Editing a nanobody against a Metallosphaera JAB domain-containing protein

A tyrosine on a helix marks the site where a 118-residue nanobody meets its target, a JAB domain-containing protein from Metallosphaera. Every structure and outcome here is computed, with no laboratory measurement.

Target sequence: MVHIKEKCGIIWNNRLIEIKNISSGSHDFLMDPEQFYRYIDGIQAIVHSHTELCSPSEEDLENMKVWRIPWIIASKSCIAAYLVTDVGVTQISIDPLFLEELKDFVMHLP

Starting binder: QVKLEESGGGLVQAGGSLRLSCAASGRITDDFIMGWFRQTPGKERELVAAIILRSGSTHYADSVKGRFTISRDNAKSTVYLQMNSLKPEDTAVYYCAAFDLRTLYAYWGPGTQVTVSS

A model of the two together, with the target as the first chain:
């Protein structure tokens, strides 16, 4: 399988804002700060895509350890949300306010 | 842990100038975005200016372009907002923000009042 750069975005003010992934490597995930700066006042969740599965990768788990907001992983076949607490990574339910935006994001995945 | 404190606010006549300062205690790295937001009563907080520390890139709300300048002191973890040609519409509480790109956590100062009289 050819490795494809993940698409990513944020949930801000109950809306999904797609943000360019500017990572140079196939395993890196880095949102473009030139697009991101205007939304720093209220990020509700992180969103990124996988090709098939919605379980966190090893790199996702490393990033999640420092991120204290929900992490949403989406593919054509699934959507899953995760949160890191002091006791570890837990799968959580998706806030219904985000569902329409997430379904639209999934429909436009390659 | 980062703590922010704004200073330099106050009362000024229209057409005048003020310089806001935001002093940060704690660790500010090049992996931060720093900026200024403002809020008037009954309205949502709005972005005024931001600086991306890694690149030095600056950004401004359309309403302040050409009048306001964001800058930083690299040695002292201090960010400034130079506000020139002030208008009554600039009256607001101004908040400093620091955003850590590694943790995705935002730090906010308590705010400073700027009042522009006609």
């Amino acid at each position: 399988m050819v490795h494809i750069k993940e698409k990513c975005g944020i949930i801000w003010n109950n809306r999904l804002i797609e943000i360019k992934n500017i990572s140079s490597g196939s395993h890196d995930f880095l949102m473009d700060p030139e697009q991101f700066y205007r939304y720093i006042d209220g990020i509700q969740a992180i969103v990124h895509s996988h090709t098939e599965l919605c379980s966190p990768s090893e790199e996702d788990l490393e990033n999640m350890k420092v991120w204290r907001i929900p992490w949403i992983i989406a593919s054509k076949s699934c959507i899953a949300a995760y949160l890191v607490t002091d006791v570890g990574v837990t799968q959580i339910s998706i806030d219904p306010l985000f569902l329409e935006e997430l379904k639209d994001f999934v429909m436009h995945l390659p | 842990q980062v703590k922010l404190e704004e200073s330099g606010g106050g009362l000024v006549q229209a057409g005048g100038s003020l310089r806001l300062s935001c002093a940060a205690s704690g660790r500010i790295t090049d992996d931060f975005i720093m900026g200024w937001f403002r809020q008037t009563p009954g309205k949502e907080r709005e972005l005024v200016a931001a600086i991306i520390l890694r690149s030095g890139s600056t950004h401004y709300a359309d309403s302040v372009k050409g009048r306001f300048t964001i800058s930083r002191d690299n040695a002292k973890s201090t960010v400034y907002l130079q506000m020139n040609s002030l208008k009554p519409e600039d009256t607001a509480v101004y908040y400093c923000a620091a955003f850590d790109l590694r943790t995705l956590y935002a730090y906010w100062g308590p705010g400073t009042q700027v009042t522009v009289s006609s």

That tyrosine, target Y37, initially touches binder I33, L47, A50 and H59, while the binder's CDR3 loop reaches target F36 and W67. Numbering is sequential along each chain. Each candidate is built on the template, the best design so far. Edited positions always belong to the binder, and the residues they contact to the target.

The first candidate has I to V at position 33, R to H at 102 and L to Y at 104. Beforehand, I33 touches Y37, R102 makes a backbone hydrogen bond to W67, and L104 lies against F36, I46 and W67. The bottom line is improved predicted binding, and this candidate becomes the template. V33 meets I40, and H102 only grazes the target. Y104 sits among F29, M31, F36 and I46, hydrogen bonds to the M31 backbone and makes a backbone bond to W67. The tyrosine plausibly fills this hydrophobic pocket better, though the three edits cannot be separated.

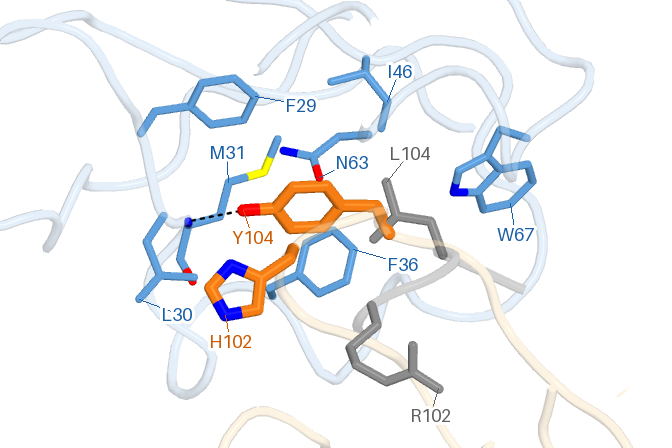
L to Y at 104 and R to H at 102 near target M31, F36 and W67, with old side chains gray, new ones orange and target residues blue. Dashes in these pictures mark polar contacts in a single prediction; some don't hold up in repeat predictions, and the text doesn't count them.

The binder is next altered by L to F at position 101 and T to Y at 103. L101 touches P33, while T103 meets N63 and V66 and makes a backbone bond to W67. The predicted grip is greatly loosened. No reliable pose emerges, perhaps because the rings are too bulky here.

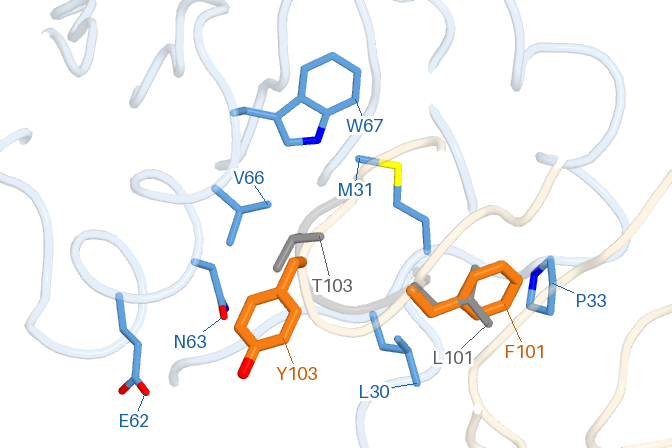
L to F at 101 and T to Y at 103, overlaid on the template's pose near target P33, N63 and V66.

Another candidate carries H to F at position 59 and F to V at 99. H59 hydrogen bonds to E34 and touches Y37, and F99 contacts F36, I40 and I43. Modeled association is favored over the template, so both edits are kept. F59 rests on E34 and Y37, V99 on F36, Y37 and I40, and binder V33, G35 and F37 also gain contact with target Y37. Closer enclosure of that ring may outweigh the loss of hydrogen bonds to target E34 and a salt bridge to target D41.

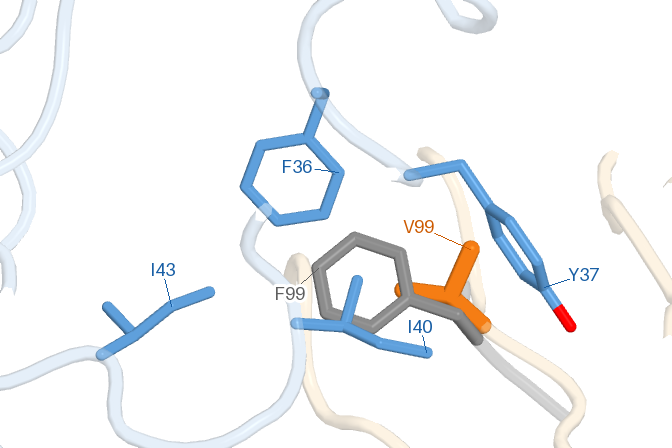
F to V at 99 beside target F36, Y37, I40 and I43.

Y to L at position 105 replaces a ring lying against W67. Predicted affinity declines from the template. L105 merely brushes V66 and R68, suggesting that a branched aliphatic group suits the tryptophan less than a flat one.

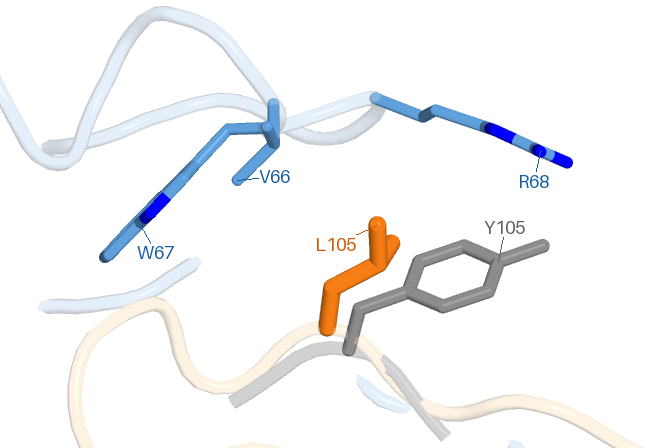
Y to L at 105 beside target V66, W67 and R68.

Modeled next are A to S at position 50, which touches Y37, and Y to T at 105, which touches W67. The pair appears to impair predicted binding severely. S50 keeps its contact, but T105 loses W67 and binder F59 leaves Y37. Either the missing ring or the new hydroxyl beside Y37 could contribute.

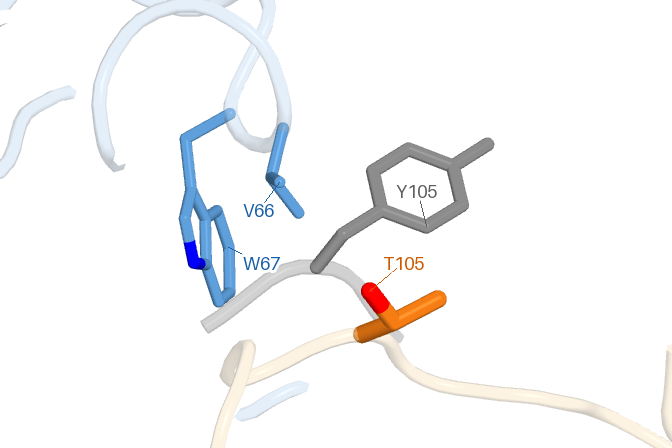
Y to T at 105 beside target V66 and W67.

One candidate combines V to I at position 33, L to Y at 101 and Y to D at 104, whose template residues contact Y37, P33 and the M31 pocket, respectively. In this variant, the computed interaction is greatly weakened. There is no dependable pose to interpret, although burying a carboxylate among hydrophobic residues is generally costly.

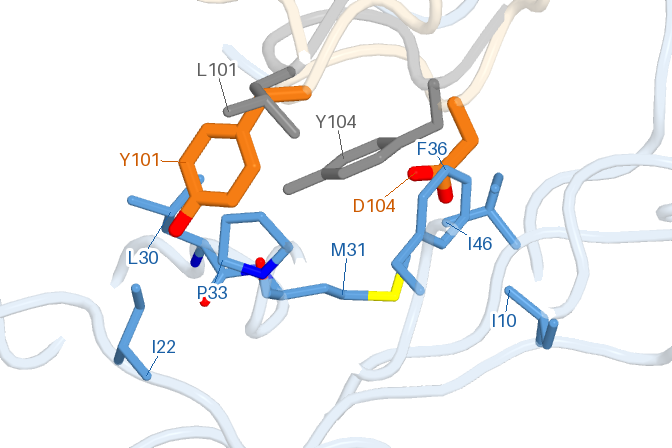
Y to D at 104 and L to Y at 101, overlaid on the template's pose near target M31, P33 and F36.

I to F at position 52 and L to Y at 101 replace residues touching P33, and Y to D at 105 replaces the ring on W67. The net result for the three is much poorer predicted binding. The binder cannot be placed with confidence, so crowding around P33 is only a possible cause.

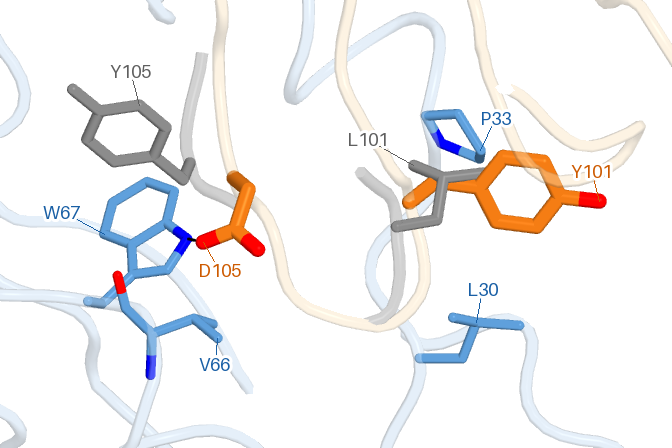
L to Y at 101 and Y to D at 105 near target P33 and W67.

The binder is then altered only by T to F at position 103, where threonine rests on V66. Its modeled hold loosens sharply. F103 still touches V66, but binder H102 loses its backbone bond to N63, binder Y104 leaves F29 and binder Y105 leaves W67. The larger side chain probably displaces the surrounding loop.

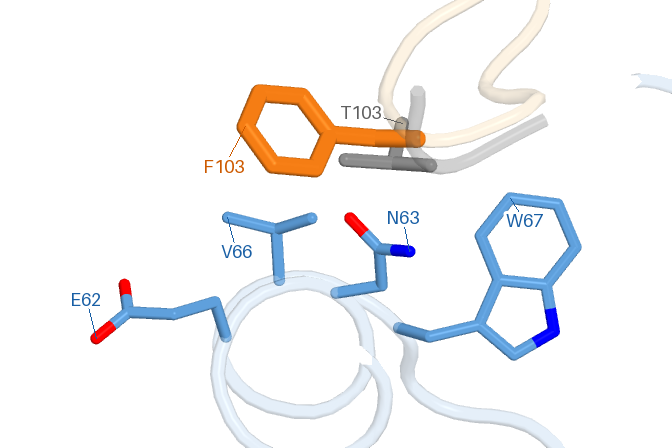
T to F at 103 beside target E62, N63, V66 and W67.

The following candidate carries F to A at position 59, T to S at 103 and Y to F at 105. F59 contacts E34 and Y37, T103 contacts V66, and Y105 contacts W67. Predicted association is disfavored relative to the template. S103 and F105 retain their predecessors' partners, whereas A59 has no stable contact, making the lost ring at 59 the likeliest cause.

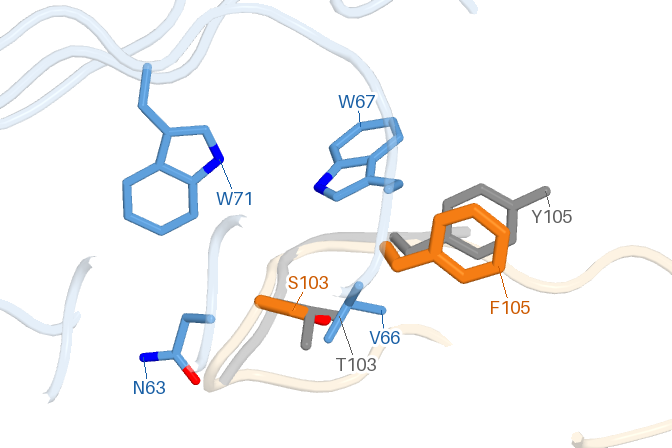
T to S at 103 and Y to F at 105 near target N63, V66 and W67.

G to F at position 35, A to M at 50 and T to F at 103 come together. G35 makes a backbone bond to Y37, A50 touches that same residue, and T103 touches V66. Computed affinity falls below the template's. F35 and M50 both meet Y37, but binder V33 and F59 lose it, so the added bulk may only trade one contact for another. F103, now on V66 and W67, may also contribute.

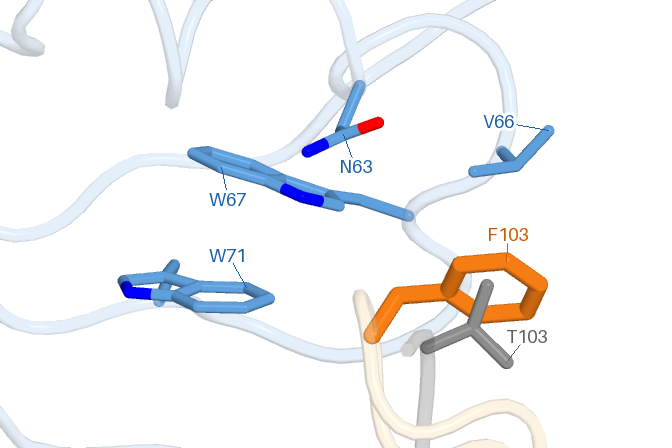
T to F at 103 beside target N63, V66, W67 and W71.

The next case models F to Y at position 59, which touches E34 and Y37, with Y to N at 105, which touches W67. These edits are predicted to impair binding heavily. Y59 keeps only E34, N105 scarcely reaches the target, and binder H102 loses its bond to N63. Reduced packing on both aromatic target residues is a plausible reason.

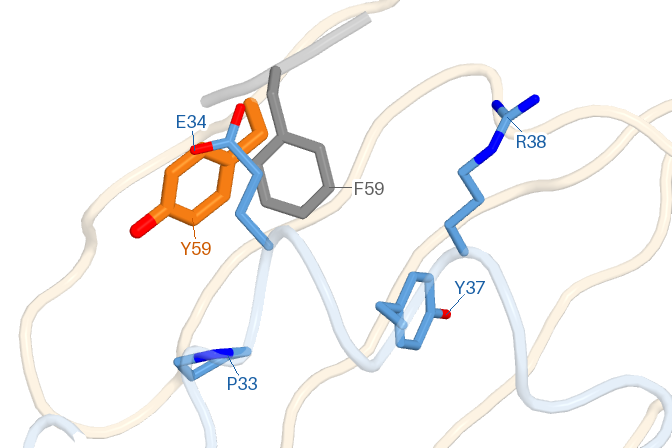
F to Y at 59 beside target P33, E34, Y37 and R38.

Y to R at position 105 again replaces the ring on W67. In this variant, the predicted interaction is strengthened, and it becomes the template. R105 also lies against W67. Its flat, charged guanidinium group could form a cation-pi interaction with the indole, although the unchanged contacts do not themselves explain the gain.

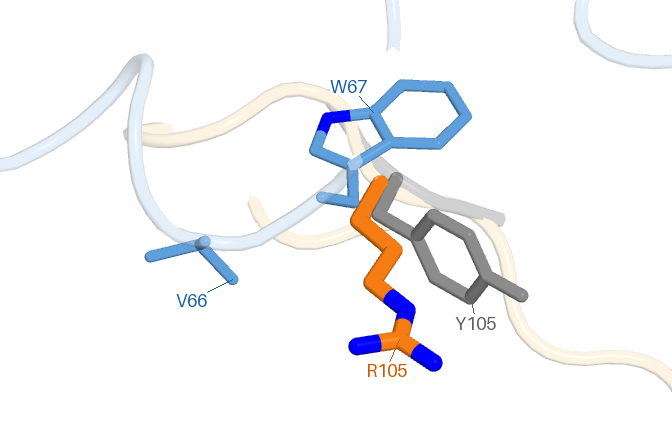
Y to R at 105 beside target V66 and W67.

A further candidate has F to H at position 59, H to R at 102 and Y to P at 104. F59 touches E34 and Y37, H102 makes a backbone bond to N63, and Y104 occupies the M31 pocket. The bottom line is far poorer predicted binding. H59 hydrogen bonds to E34 and Y37, and R102 forms a salt bridge with D28, but P104 lacks the F29 contact and the M31 hydrogen bond. The new polar contacts apparently fail to compensate.

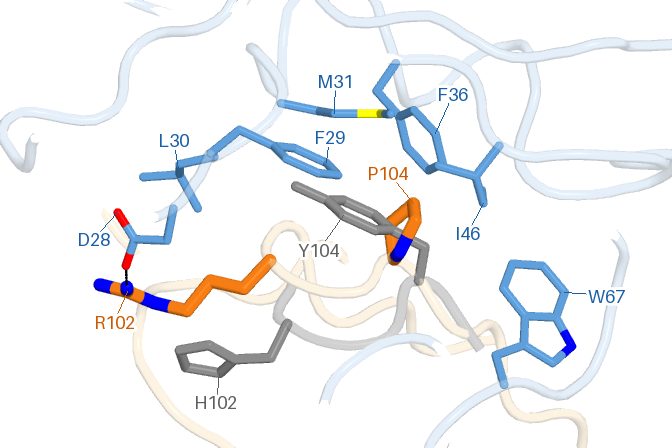
Y to P at 104 and H to R at 102 near target D28, F29 and M31.

The binder is next altered by Y to F at position 104, removing just the hydroxyl from the residue bonded to the M31 backbone. Its predicted grip is greatly loosened. F104 keeps the pocket's hydrophobic contacts and adds W67 and W71, but the hydrogen bond is gone. That bond likely matters more than extra packing, since it satisfies a backbone polar group in nonpolar surroundings.

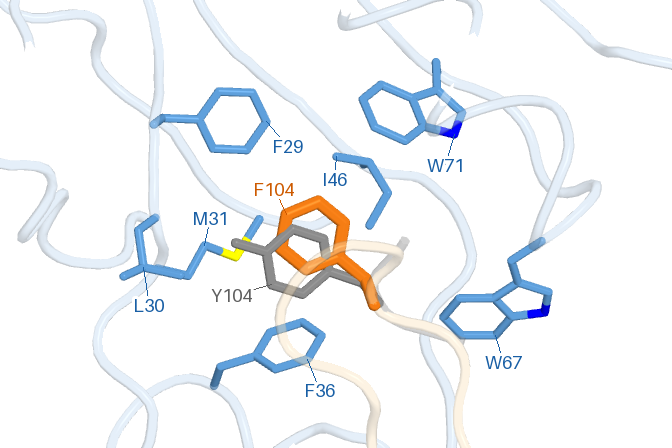
Y to F at 104 among target F29, M31, F36, I46, W67 and W71.

Another candidate carries L to G at position 101, T to Y at 103 and Y to P at 104. L101 touches P33, T103 meets N63, V66 and W67, and Y104 fills the pocket. Modeled association is strongly disfavored relative to the template. No trustworthy pose results, possibly because glycine and proline reshape the loop.

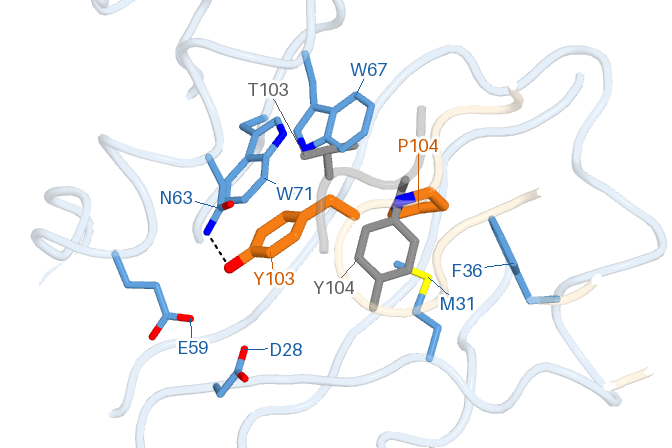
Y to P at 104 and T to Y at 103 near target M31, F36, N63 and W67.

A to V at position 97, H to T at 102 and Y to M at 104 replace residues hydrogen bonded to Y37, N63 and M31, respectively. Predicted affinity declines steeply from the template. T102 keeps its backbone bond, V97 touches I40 instead of Y37, and M104 occupies the pocket without reaching F29 or bonding to M31. Both this loss and looser packing around Y37 may be responsible.

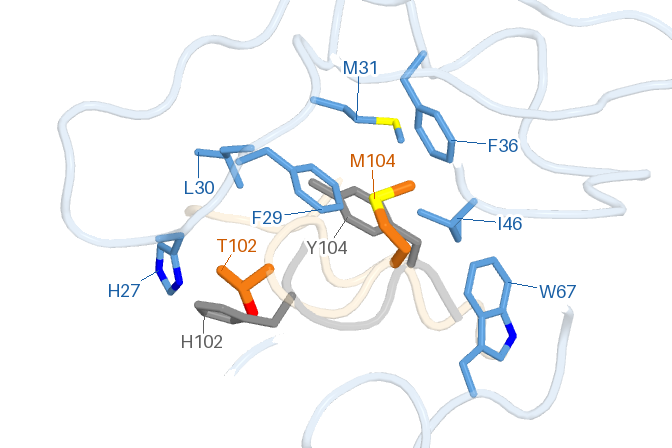
Y to M at 104 and H to T at 102 near target H27, F29, M31 and F36.

The best design overall is the template formed by Y to R at position 105, which also carries V33, F59, V99, H102 and Y104. It is predicted to bind far better than the starting binder, through a confidently modeled interface.

Final binder: QVKLEESGGGLVQAGGSLRLSCAASGRITDDFVMGWFRQTPGKERELVAAIILRSGSTFYADSVKGRFTISRDNAKSTVYLQMNSLKPEDTAVYYCAAVDLHTYRAYWGPGTQVTVSS

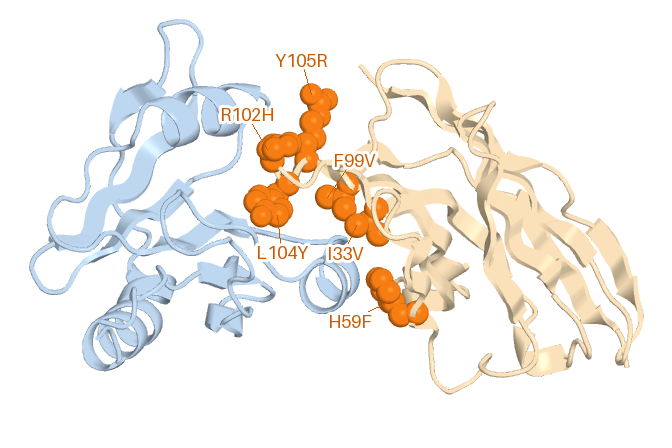
The whole final complex, with the target pale blue, the binder pale orange and side chains that differ from the start as orange spheres.

The predictions favor a binder that engages three neighboring features of this target. The pocket of target F29, M31, F36 and I46 prefers tyrosine at binder position 104, supplying both a ring and a hydroxyl. Target Y37 is best enclosed by small binder residues (V33, G35, A50, A97 and V99) alongside larger hydrophobic ones (F37, L47 and F59), though their separate contributions are unresolved. Target W67 favors arginine at binder position 105 over tyrosine, and tyrosine over leucine, with a compact threonine at 103 making a backbone bond. The predictions argue against replacing binder Y104, placing a ring at 103 or giving up the contact between 105 and target W67. Less certainly, because those edits come only in combinations, they also discourage aromatic residues at 101 and short polar ones at 105.